# An antibody Fv against a DUF3820 family protein

A tryptophan flanked by three helical tyrosines is the landmark of this site on the target, a DUF3820 family protein. Beside that aromatic patch runs a loop presenting a phenylalanine, a glycine, a lysine and a glutamate.

Target sequence: MSAIGKQTTDNGQPSMDQQKQLIKLAHTKMPFGKYEGRYLIDLPEYYVVWYHNKGFPKGELGQQLQLIYELKLNGLEHLIRTIKIKFPKP

Starting Fv: VH: EVQLVQSGAEVKKPGSSVKVSCKASGYTFSELHISWVRQAPGQGLEWMGEIRIEYDITYYAQKFQGRVTITADESTSTAYMELSSLRSEDTAVYYCARATKGNPQALEYWGQGTLVTVSS VL: NFMLTQPHSVSESPGKTVTISCTRSSGDIGIEFVQWYQQRPGSAPTTVIYRDDERSSGVPDRFSGSIDSSSNSASLTISGLKTEDEADYYCQSFDPFTVSFVFGGGTKLTVL

The two are predicted to dock like this:
């Protein structure tokens, strides 16, 4: 089950926990590598695809990168960019 | 002016430990990573690990995992590298190096190096 | 985990051009930036190229870096060779899987 389709409400809205996760994702920066300091949603597609093919890191960063991969795959980047604008950094 | 000044040369016996210091000046110490790189005589550069001082997070090269400890003291703006269970193949010049502002994968400023000689 | 392989030594005459290769053993060379360092005898290394092809401050424009995806390699090219360019040169990249720096084995450049 993809992370995007997981834990949504009946009308397609994220659950309260998923909403908090998406807000955190929108404000999370890459902690290392070529794009250290860049927001995860702003990572180039090829870089996120590389993680998908190699394997995501363990833990929260890995889960977040997997979400970013799925959002990019499904053309849903604008959702996260809108969230970043509408919700202050946690 | 950014400077990294390292402690002096050391002669050690096999099985002992060495702790090299790296005193930083000319920038905000906690903002930028400090890496440790060594070079055995006639050999190439070998990365040992780095400390992200702001977060107190340390990364180690797999080869040195379990033998190396990298620390920092913000009150003195000094980073330390300790290598334990020394062997003759640990004879090398040990450098500290600071990451580049805005490009943390590049090492911009280097200390003068500290020769550690391990001999019986 | 990957290795960066450089030729052990290269030599060329003053005024000529030399290229030092840096081949990545696994994974794409372009996934992380490649840096180049110069180390003159008895001195600490200095950065020449960072972010694949950007010169550090004070580095003359006869030094250039490039990436070749087809050979999975980076290159340092030095044109108009001068005797002062005689040094050891190291490429370096980053392994995001192990969160570690990787240095090439180094290349001794002799200017004859």
């Amino acid at each position: 089950m993809s992370a995007i389709g997981k834990q949504t409400t009946d009308n397609g809205q994220p659950s309260m926990d998923q909403q908090k996760q998406l807000i955190k994702l929108a404000h999370t920066k890459m902690p290392f590598g070529k794009y250290e300091g860049r927001y995860l949603i702003d990572l180039p597609e090829y870089y996120v695809v590389w993680y998908h093919n190699k394997g995501f890191p363990k833990g929260e960063l890995g889960q977040q990168l997997q979400l970013i991969y799925e959002l990019k795959l499904n053309g849903l980047e604008h959702l996260i960019r809108t969230i970043k604008i509408k919700f202050p950094k946690p | 002016e950014v400077q990294l000044v390292q402690s002096g040369a050391e002669v050690k016996k096999p099985g002992s430990s060495v702790k090299v210091s790296c005193k930083a000046s000319g920038y905000t110490f906690s903002e930028l990573h400090i890496s440790w790189v060594r070079q055995a005589p006639g050999q190439g550069l070998e990365w040992m690990g780095e400390i992200r001082i702001e977060y107190d997070i340390t990364y180690y090269a797999q080869k040195f995992q379990g033998r190396v400890t990298i620390t920092a003291d913000e009150s003195t703006s000094t980073a330390y590298m300790e290598l334990s269970s020394l062997r003759s193949e640990d004879t090398a010049v040990y450098y500290c190096a600071r990451a580049t502002k805005g490009n943390p994968q590049a090492l911009e400023y280097w200390g003068q190096g500290t020769l550690v000689t391990v001999s019986s | 985990n990957f290795m960066l392989t450089q030729p052990h030594s290269v030599s060329e005459s003053p005024g000529k051009t030399v290229t030092i290769s840096c081949t990545r053993s696994s994974g794409d060379i372009g996934i992380e930036f490649v840096q180049w360092y110069q180390q003159r005898p008895g001195s600490a290394p200095t950065t020449v190229i960072y972010r694949d092809d950007e010169r550090s401050s004070g580095v003359p424009d006869r030094f250039s870096g490039s990436i070749d995806s087809s050979s999975n390699s980076a290159s340092l090219t030095i044109s108009g060779l001068k005797t002062e360019d005689e040094a050891d040169y190291y490429c370096q990249s980053f392994d995001p899987f192990t969160v570690s720096f990787v240095f090439g084995g180094g290349t001794k450049l002799t200017v004859l």

Nothing here is measured; structures and outcomes alike are predicted. Binder residues carry H: or L: for the heavy or light chain, target residues have no prefix, and numbering is sequential along each chain.

At the start, L:Ile31 lies against Tyr46, Tyr47 and Trp50, L:Pro96 against Trp50 and Tyr51, and L:Phe97 against Lys54. L:Glu32 links helix and loop through hydrogen bonds to Tyr47 and the Lys34 backbone, while L:Phe94 and L:Val99 meet Phe32. The heavy chain reaches the loop at Pro31, Gly33 and Glu36.

## Round 1: H:A106G

Compared with the starting design, the binder carrying H:A106G shows essentially no change in predicted affinity. Neither alanine nor glycine at this CDR-H3 position keeps a steady hold on the target. The hydrogen bond from H:His33 to Glu36 disappears at no evident cost, and the starting design remains the running best.

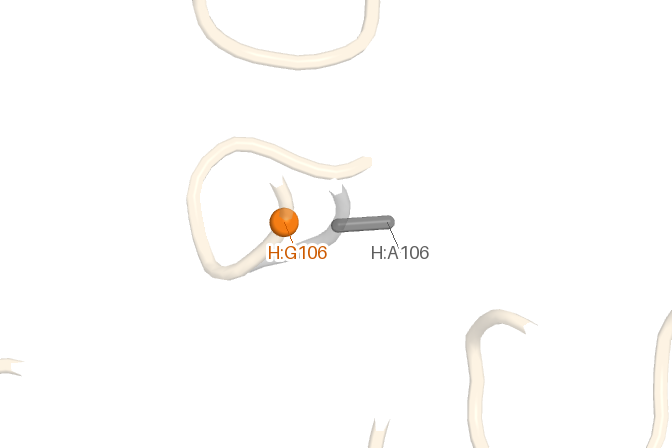
H:A106G, with the old side chain gray and the new orange; target residues, blue in close-ups, are too distant to appear here. Each close-up shows one of several predicted models, with close polar atoms joined by dashes; a bond that most other predictions lack is treated as absent in the text.

## Round 2: L:P96E

Per the model, L:P96E probably lowers affinity for the target. The CDR-L3 proline rests on Trp50 and Tyr51, whereas the glutamate variant cannot be placed reliably. Proline restrains the backbone and offers aromatic rings a nonpolar surface, and a flexible, charged side chain presumably serves neither purpose.

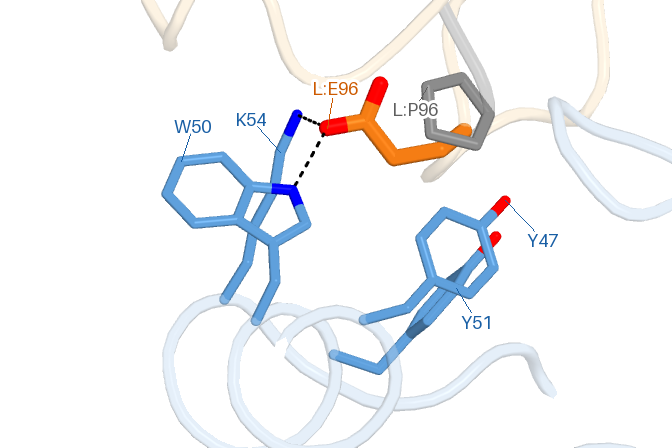
L:P96E beside target Tyr47, Trp50, Tyr51 and Lys54.

## Round 3: H:R52G

Predicted affinity after H:R52G stands below that of the running best. This CDR-H2 arginine hydrogen-bonds to the Pro31 backbone and forms a salt bridge with Glu36. Glycine has no side chain to do either, which may be why the binding mode becomes uncertain.

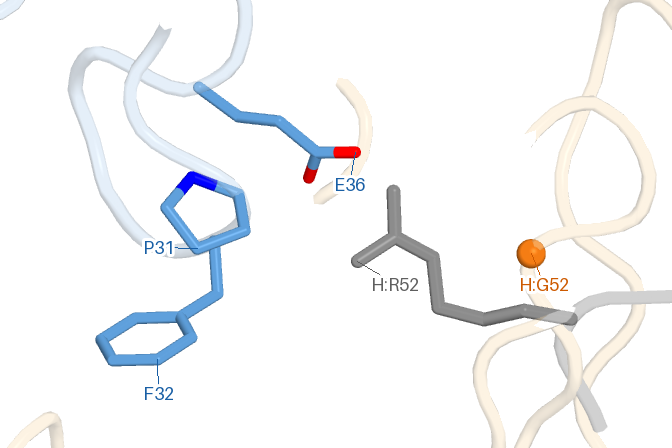
H:R52G with target Pro31, Phe32 and Glu36.

## Round 4: H:P104Y and H:Q105T

Against the running best, the binder carrying H:P104Y and H:Q105T shows a gain in predicted affinity. Both CDR-H3 positions keep their partners, with tyrosine against Glu36 and threonine against Gly33, and L:Pro96 picks up Phe32. A broad ring and a compact threonine may fit the loop more closely, but their contributions cannot be separated. Both are carried forward.

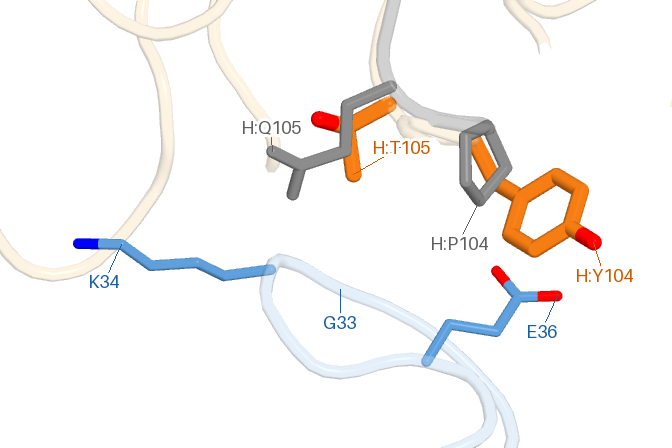
H:P104Y and H:Q105T near target Gly33, Lys34 and Glu36.

## Round 5: H:Y59F

The model suggests that H:Y59F lowers affinity. With or without its hydroxyl, this CDR-H2 ring only grazes Phe32. In the light chain, L:Pro96 loses Phe32 and Tyr51, and L:Phe97 loses the contact it has by now with Tyr51. Nothing at the mutated position itself explains the result, and the tyrosine stays.

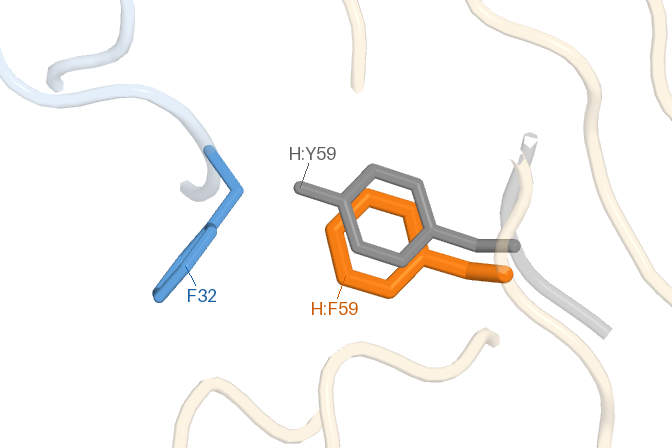
H:Y59F near target Phe32.

## Round 6: H:Y104R

Computed affinity after H:Y104R falls below that of the running best. Arginine lies against Glu36 as tyrosine does and adds a salt bridge to it. Meanwhile H:His33 loses its hydrogen bond to Glu36, L:Pro96 leaves Phe32, and L:Phe97 leaves Tyr51. The new ion pair may not repay the cost of desolvating and ordering a long, charged side chain.

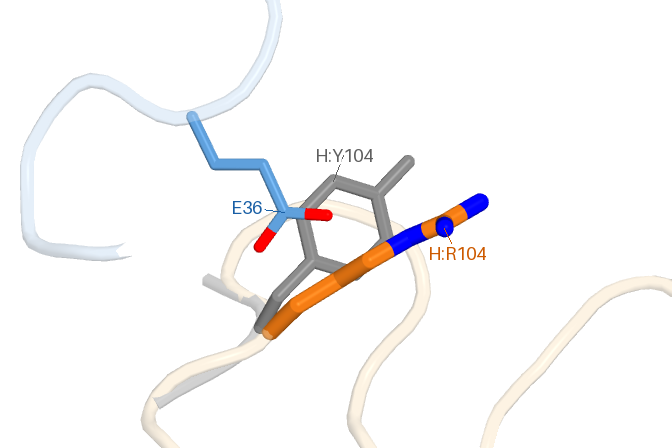
H:Y104R beside target Glu36.

## Round 7: L:I31F and L:E32D

Relative to the running best, the binder with L:I31F and L:E32D shows a large loss of predicted affinity. These CDR-L1 residues normally cover Tyr46, Tyr47 and Trp50 and tie Tyr47 to the Lys34 backbone; the double mutant has no dependable placement. Phenylalanine may crowd the helix, and aspartate, one methylene shorter, may not reach both partners. Either or both could be responsible.

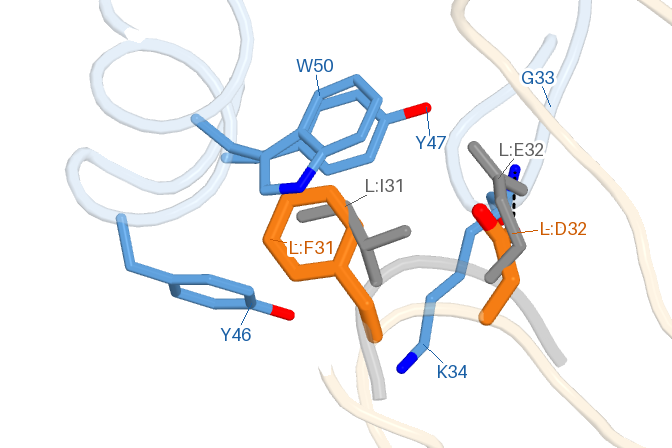
L:I31F and L:E32D among target Gly33, Lys34, Tyr46, Tyr47 and Trp50.

## Round 8: L:F33Y

According to the model, L:F33Y probably boosts affinity. Either ring at this CDR-L1 position leans on Lys34, and the added hydroxyl makes no hydrogen bond to the target. The L:Pro96 backbone gains one to Tyr51, which may help. The three packing contacts lost in round 5 vanish here too, so they are a poor guide on their own. L:Tyr33 joins the running best.

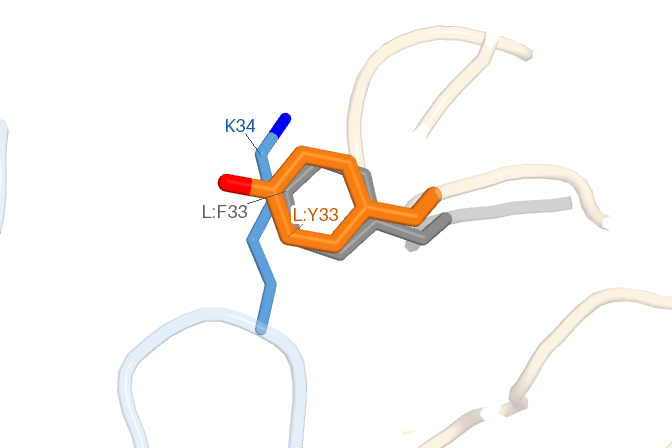
L:F33Y alongside target Lys34.

## Round 9: H:Y59F and L:D95T

Modelled affinity after H:Y59F and L:D95T stands far below that of the running best. H:Tyr59 only brushes Phe32, as L:Asp95 in CDR-L3 does Trp50, yet the variant cannot be positioned with confidence. H:Y59F is already unfavorable alone. The aspartate might help shape its own loop, but this pair does not isolate its role.

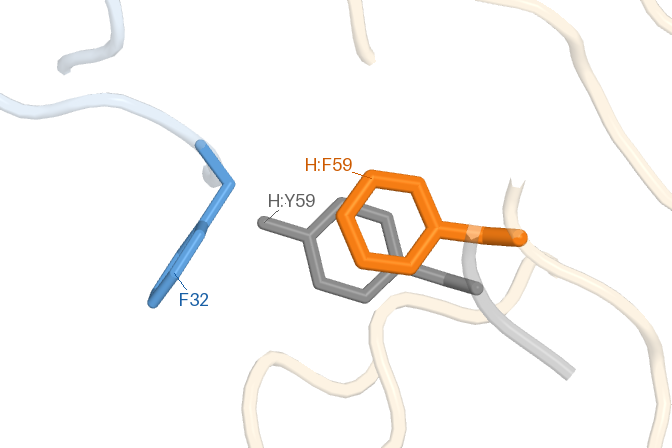
The H:Y59F half of the pair, with target Phe32.

## Round 10: L:G30E

In comparison to the running best, the binder carrying L:G30E loses predicted affinity. This CDR-L1 position keeps its backbone hydrogen bond to Lys34, but the new side chain finds no partner. Elsewhere L:Asp28 gains a hydrogen bond to Trp50, L:Phe97 regains Tyr51, and L:Pro96 trades its bond to Tyr51 for contact with Phe32. An unpaired carboxylate near L:Asp28 and L:Glu32 could be the expense.

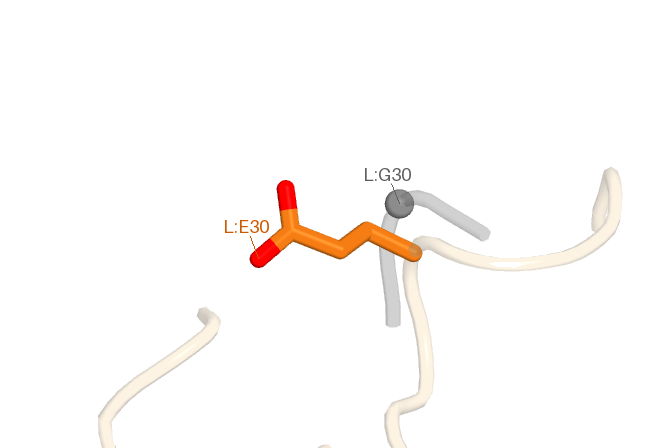
L:G30E, with no target residue near enough to draw.

## Round 11: L:G30Y

Per the model, L:G30Y probably raises affinity. The backbone bond to Lys34 survives, and where glycine has no side chain, a ring now settles against Tyr46 and Trp50. L:Asp28 both packs against and hydrogen-bonds to Trp50, and L:Pro96 makes the same trade as in round 10. Since glutamate produces the same hydrogen-bond changes, the extra packing is the likelier source of the gain. This mutation is kept.

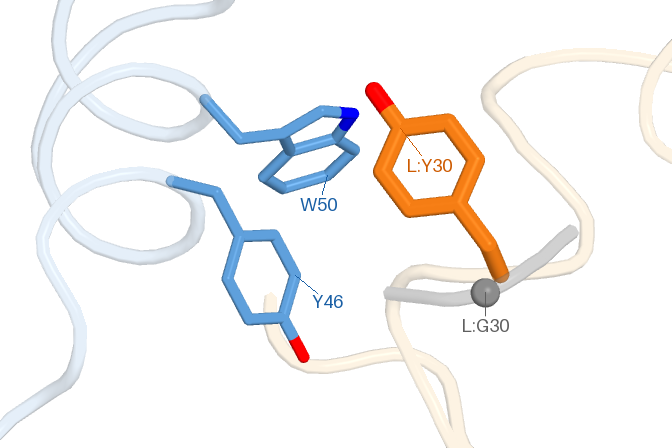
L:G30Y with target Tyr46 and Trp50.

## Round 12: L:Y33Q

Expected affinity after L:Y33Q sits below that of the running best. Glutamine still touches Lys34, and the L:Ile31 backbone even gains a hydrogen bond to that residue. A flat aromatic face probably supports the long lysine side chain better than a flexible amide does.

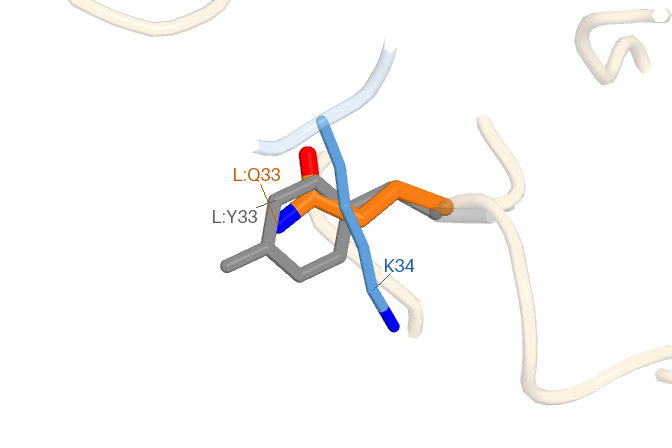
L:Y33Q next to target Lys34.

## Round 13: L:E32N

Set against the running best, the binder with L:E32N shows a steep drop in predicted affinity. Glutamate lies over Gly33 and hydrogen-bonds to both Tyr47 and the Lys34 backbone; with asparagine, no trustworthy complex emerges. Asparagine is shorter and neutral, so reach, charge or both seem to matter. A need for reach would also fit the aspartate in round 7.

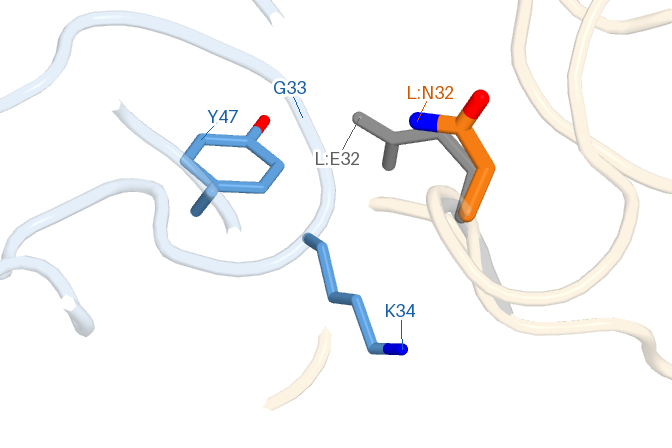
L:E32N with target Gly33, Lys34 and Tyr47.

## Round 14: L:I31L and L:F97Q

The model indicates that L:I31L with L:F97Q sharply lowers affinity. Leucine keeps Tyr46 and Trp50 but misses Tyr47, while glutamine in CDR-L3 keeps Trp50 and exchanges Tyr51 for Lys54. L:Asp28 and L:Tyr30 also lose their hold on Trp50. Thinner coverage of the aromatic patch is a plausible cause, though it cannot be assigned to either mutation.

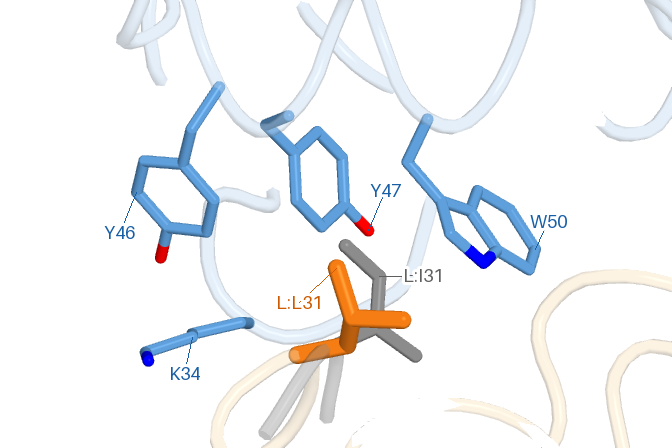
L:I31L amid target Lys34, Tyr46, Tyr47 and Trp50.

## Round 15: L:V99W

Predicted affinity after L:V99W lies far below that of the running best. Valine and tryptophan at this CDR-L3 position both meet Phe32, so the contacts leave the loss unexplained. The indole may simply be too bulky for the space.

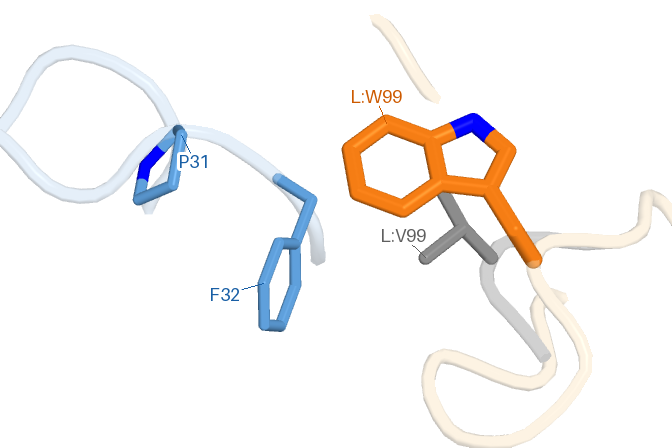
L:V99W beside target Pro31 and Phe32.

## Round 16: L:Y33R and L:V99I

Compared with the running best, the binder carrying L:Y33R and L:V99I shows a large loss of computed affinity. Arginine still lies along Lys34 and adds a hydrogen bond to its backbone, and isoleucine still meets Phe32. Positive charge beside the lysine, loss of the ring or extra bulk at L:99 could each contribute; the last two echo rounds 12 and 15.

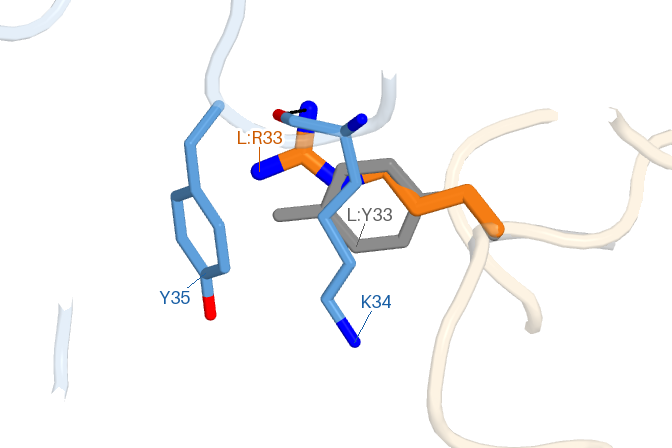
L:Y33R near target Lys34 and Tyr35.

## Round 17: L:I31W and L:F97E

By the model's estimate, L:I31W with L:F97E greatly lowers affinity. The isoleucine and phenylalanine together touch all four rings of the aromatic patch, and without them the binder's position is unresolved. An oversized indole, a carboxylate facing Trp50 and Tyr51, or both may spoil the fit.

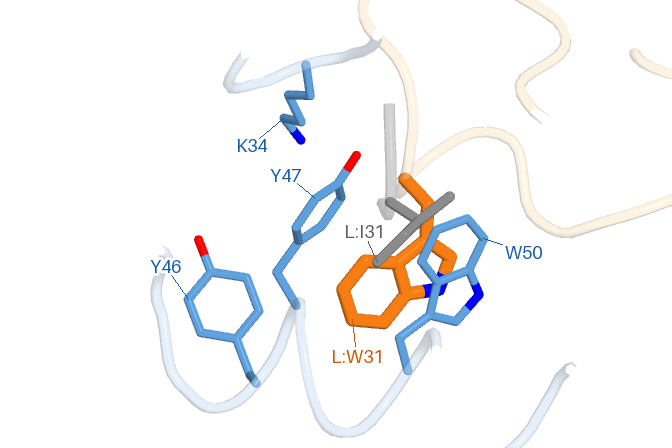
L:I31W with target Lys34, Tyr46, Tyr47 and Trp50.

## The final design: H:P104Y, H:Q105T, L:G30Y and L:F33Y

The overall best is the design from round 11, carrying these four mutations. Its predicted affinity is far above that of the start, and its interface is modelled with confidence.

Final Fv: VH: EVQLVQSGAEVKKPGSSVKVSCKASGYTFSELHISWVRQAPGQGLEWMGEIRIEYDITYYAQKFQGRVTITADESTSTAYMELSSLRSEDTAVYYCARATKGNYTALEYWGQGTLVTVSS VL: NFMLTQPHSVSESPGKTVTISCTRSSGDIYIEYVQWYQQRPGSAPTTVIYRDDERSSGVPDRFSGSIDSSSNSASLTISGLKTEDEADYYCQSFDPFTVSFVFGGGTKLTVL

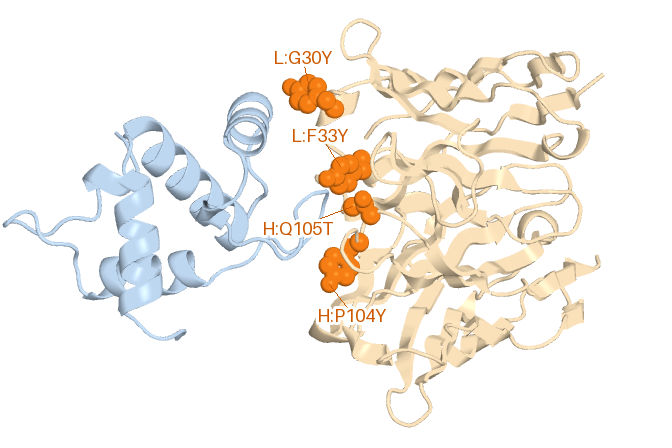
The whole final complex, with the target pale blue, the binder pale orange and the side chains that differ from the start as orange spheres.

## What this target wants

On the helix, the predictions favor broad, mostly nonpolar coverage. L:Tyr30 and L:Ile31 take the Tyr46 side, L:Pro96 and L:Phe97 take the Tyr51 side, and all four converge on Trp50, where L:Asp28 adds a hydrogen bond. Between helix and loop they favor glutamate at L:32, long enough to join Tyr47 to the Lys34 backbone.

Along the loop, they favor tyrosine at L:33 against Lys34 and a small valine at L:99 against Phe32, which the untested L:Phe94 also contacts. From the heavy chain, H:Arg52 bonds to the Pro31 backbone, H:His33 and H:Tyr104 meet Glu36, and H:Thr105 covers Gly33. Tyrosine is preferred to phenylalanine at H:59 despite its marginal contact.

The predictions disfavor shortening L:Glu32, removing the H:Arg52 side chain, putting a bulky ring at L:99 and adding carboxylates around the aromatic patch. They also disfavor giving up the tyrosine at H:104 or L:33, even when the exchange brings a new salt bridge or hydrogen bond.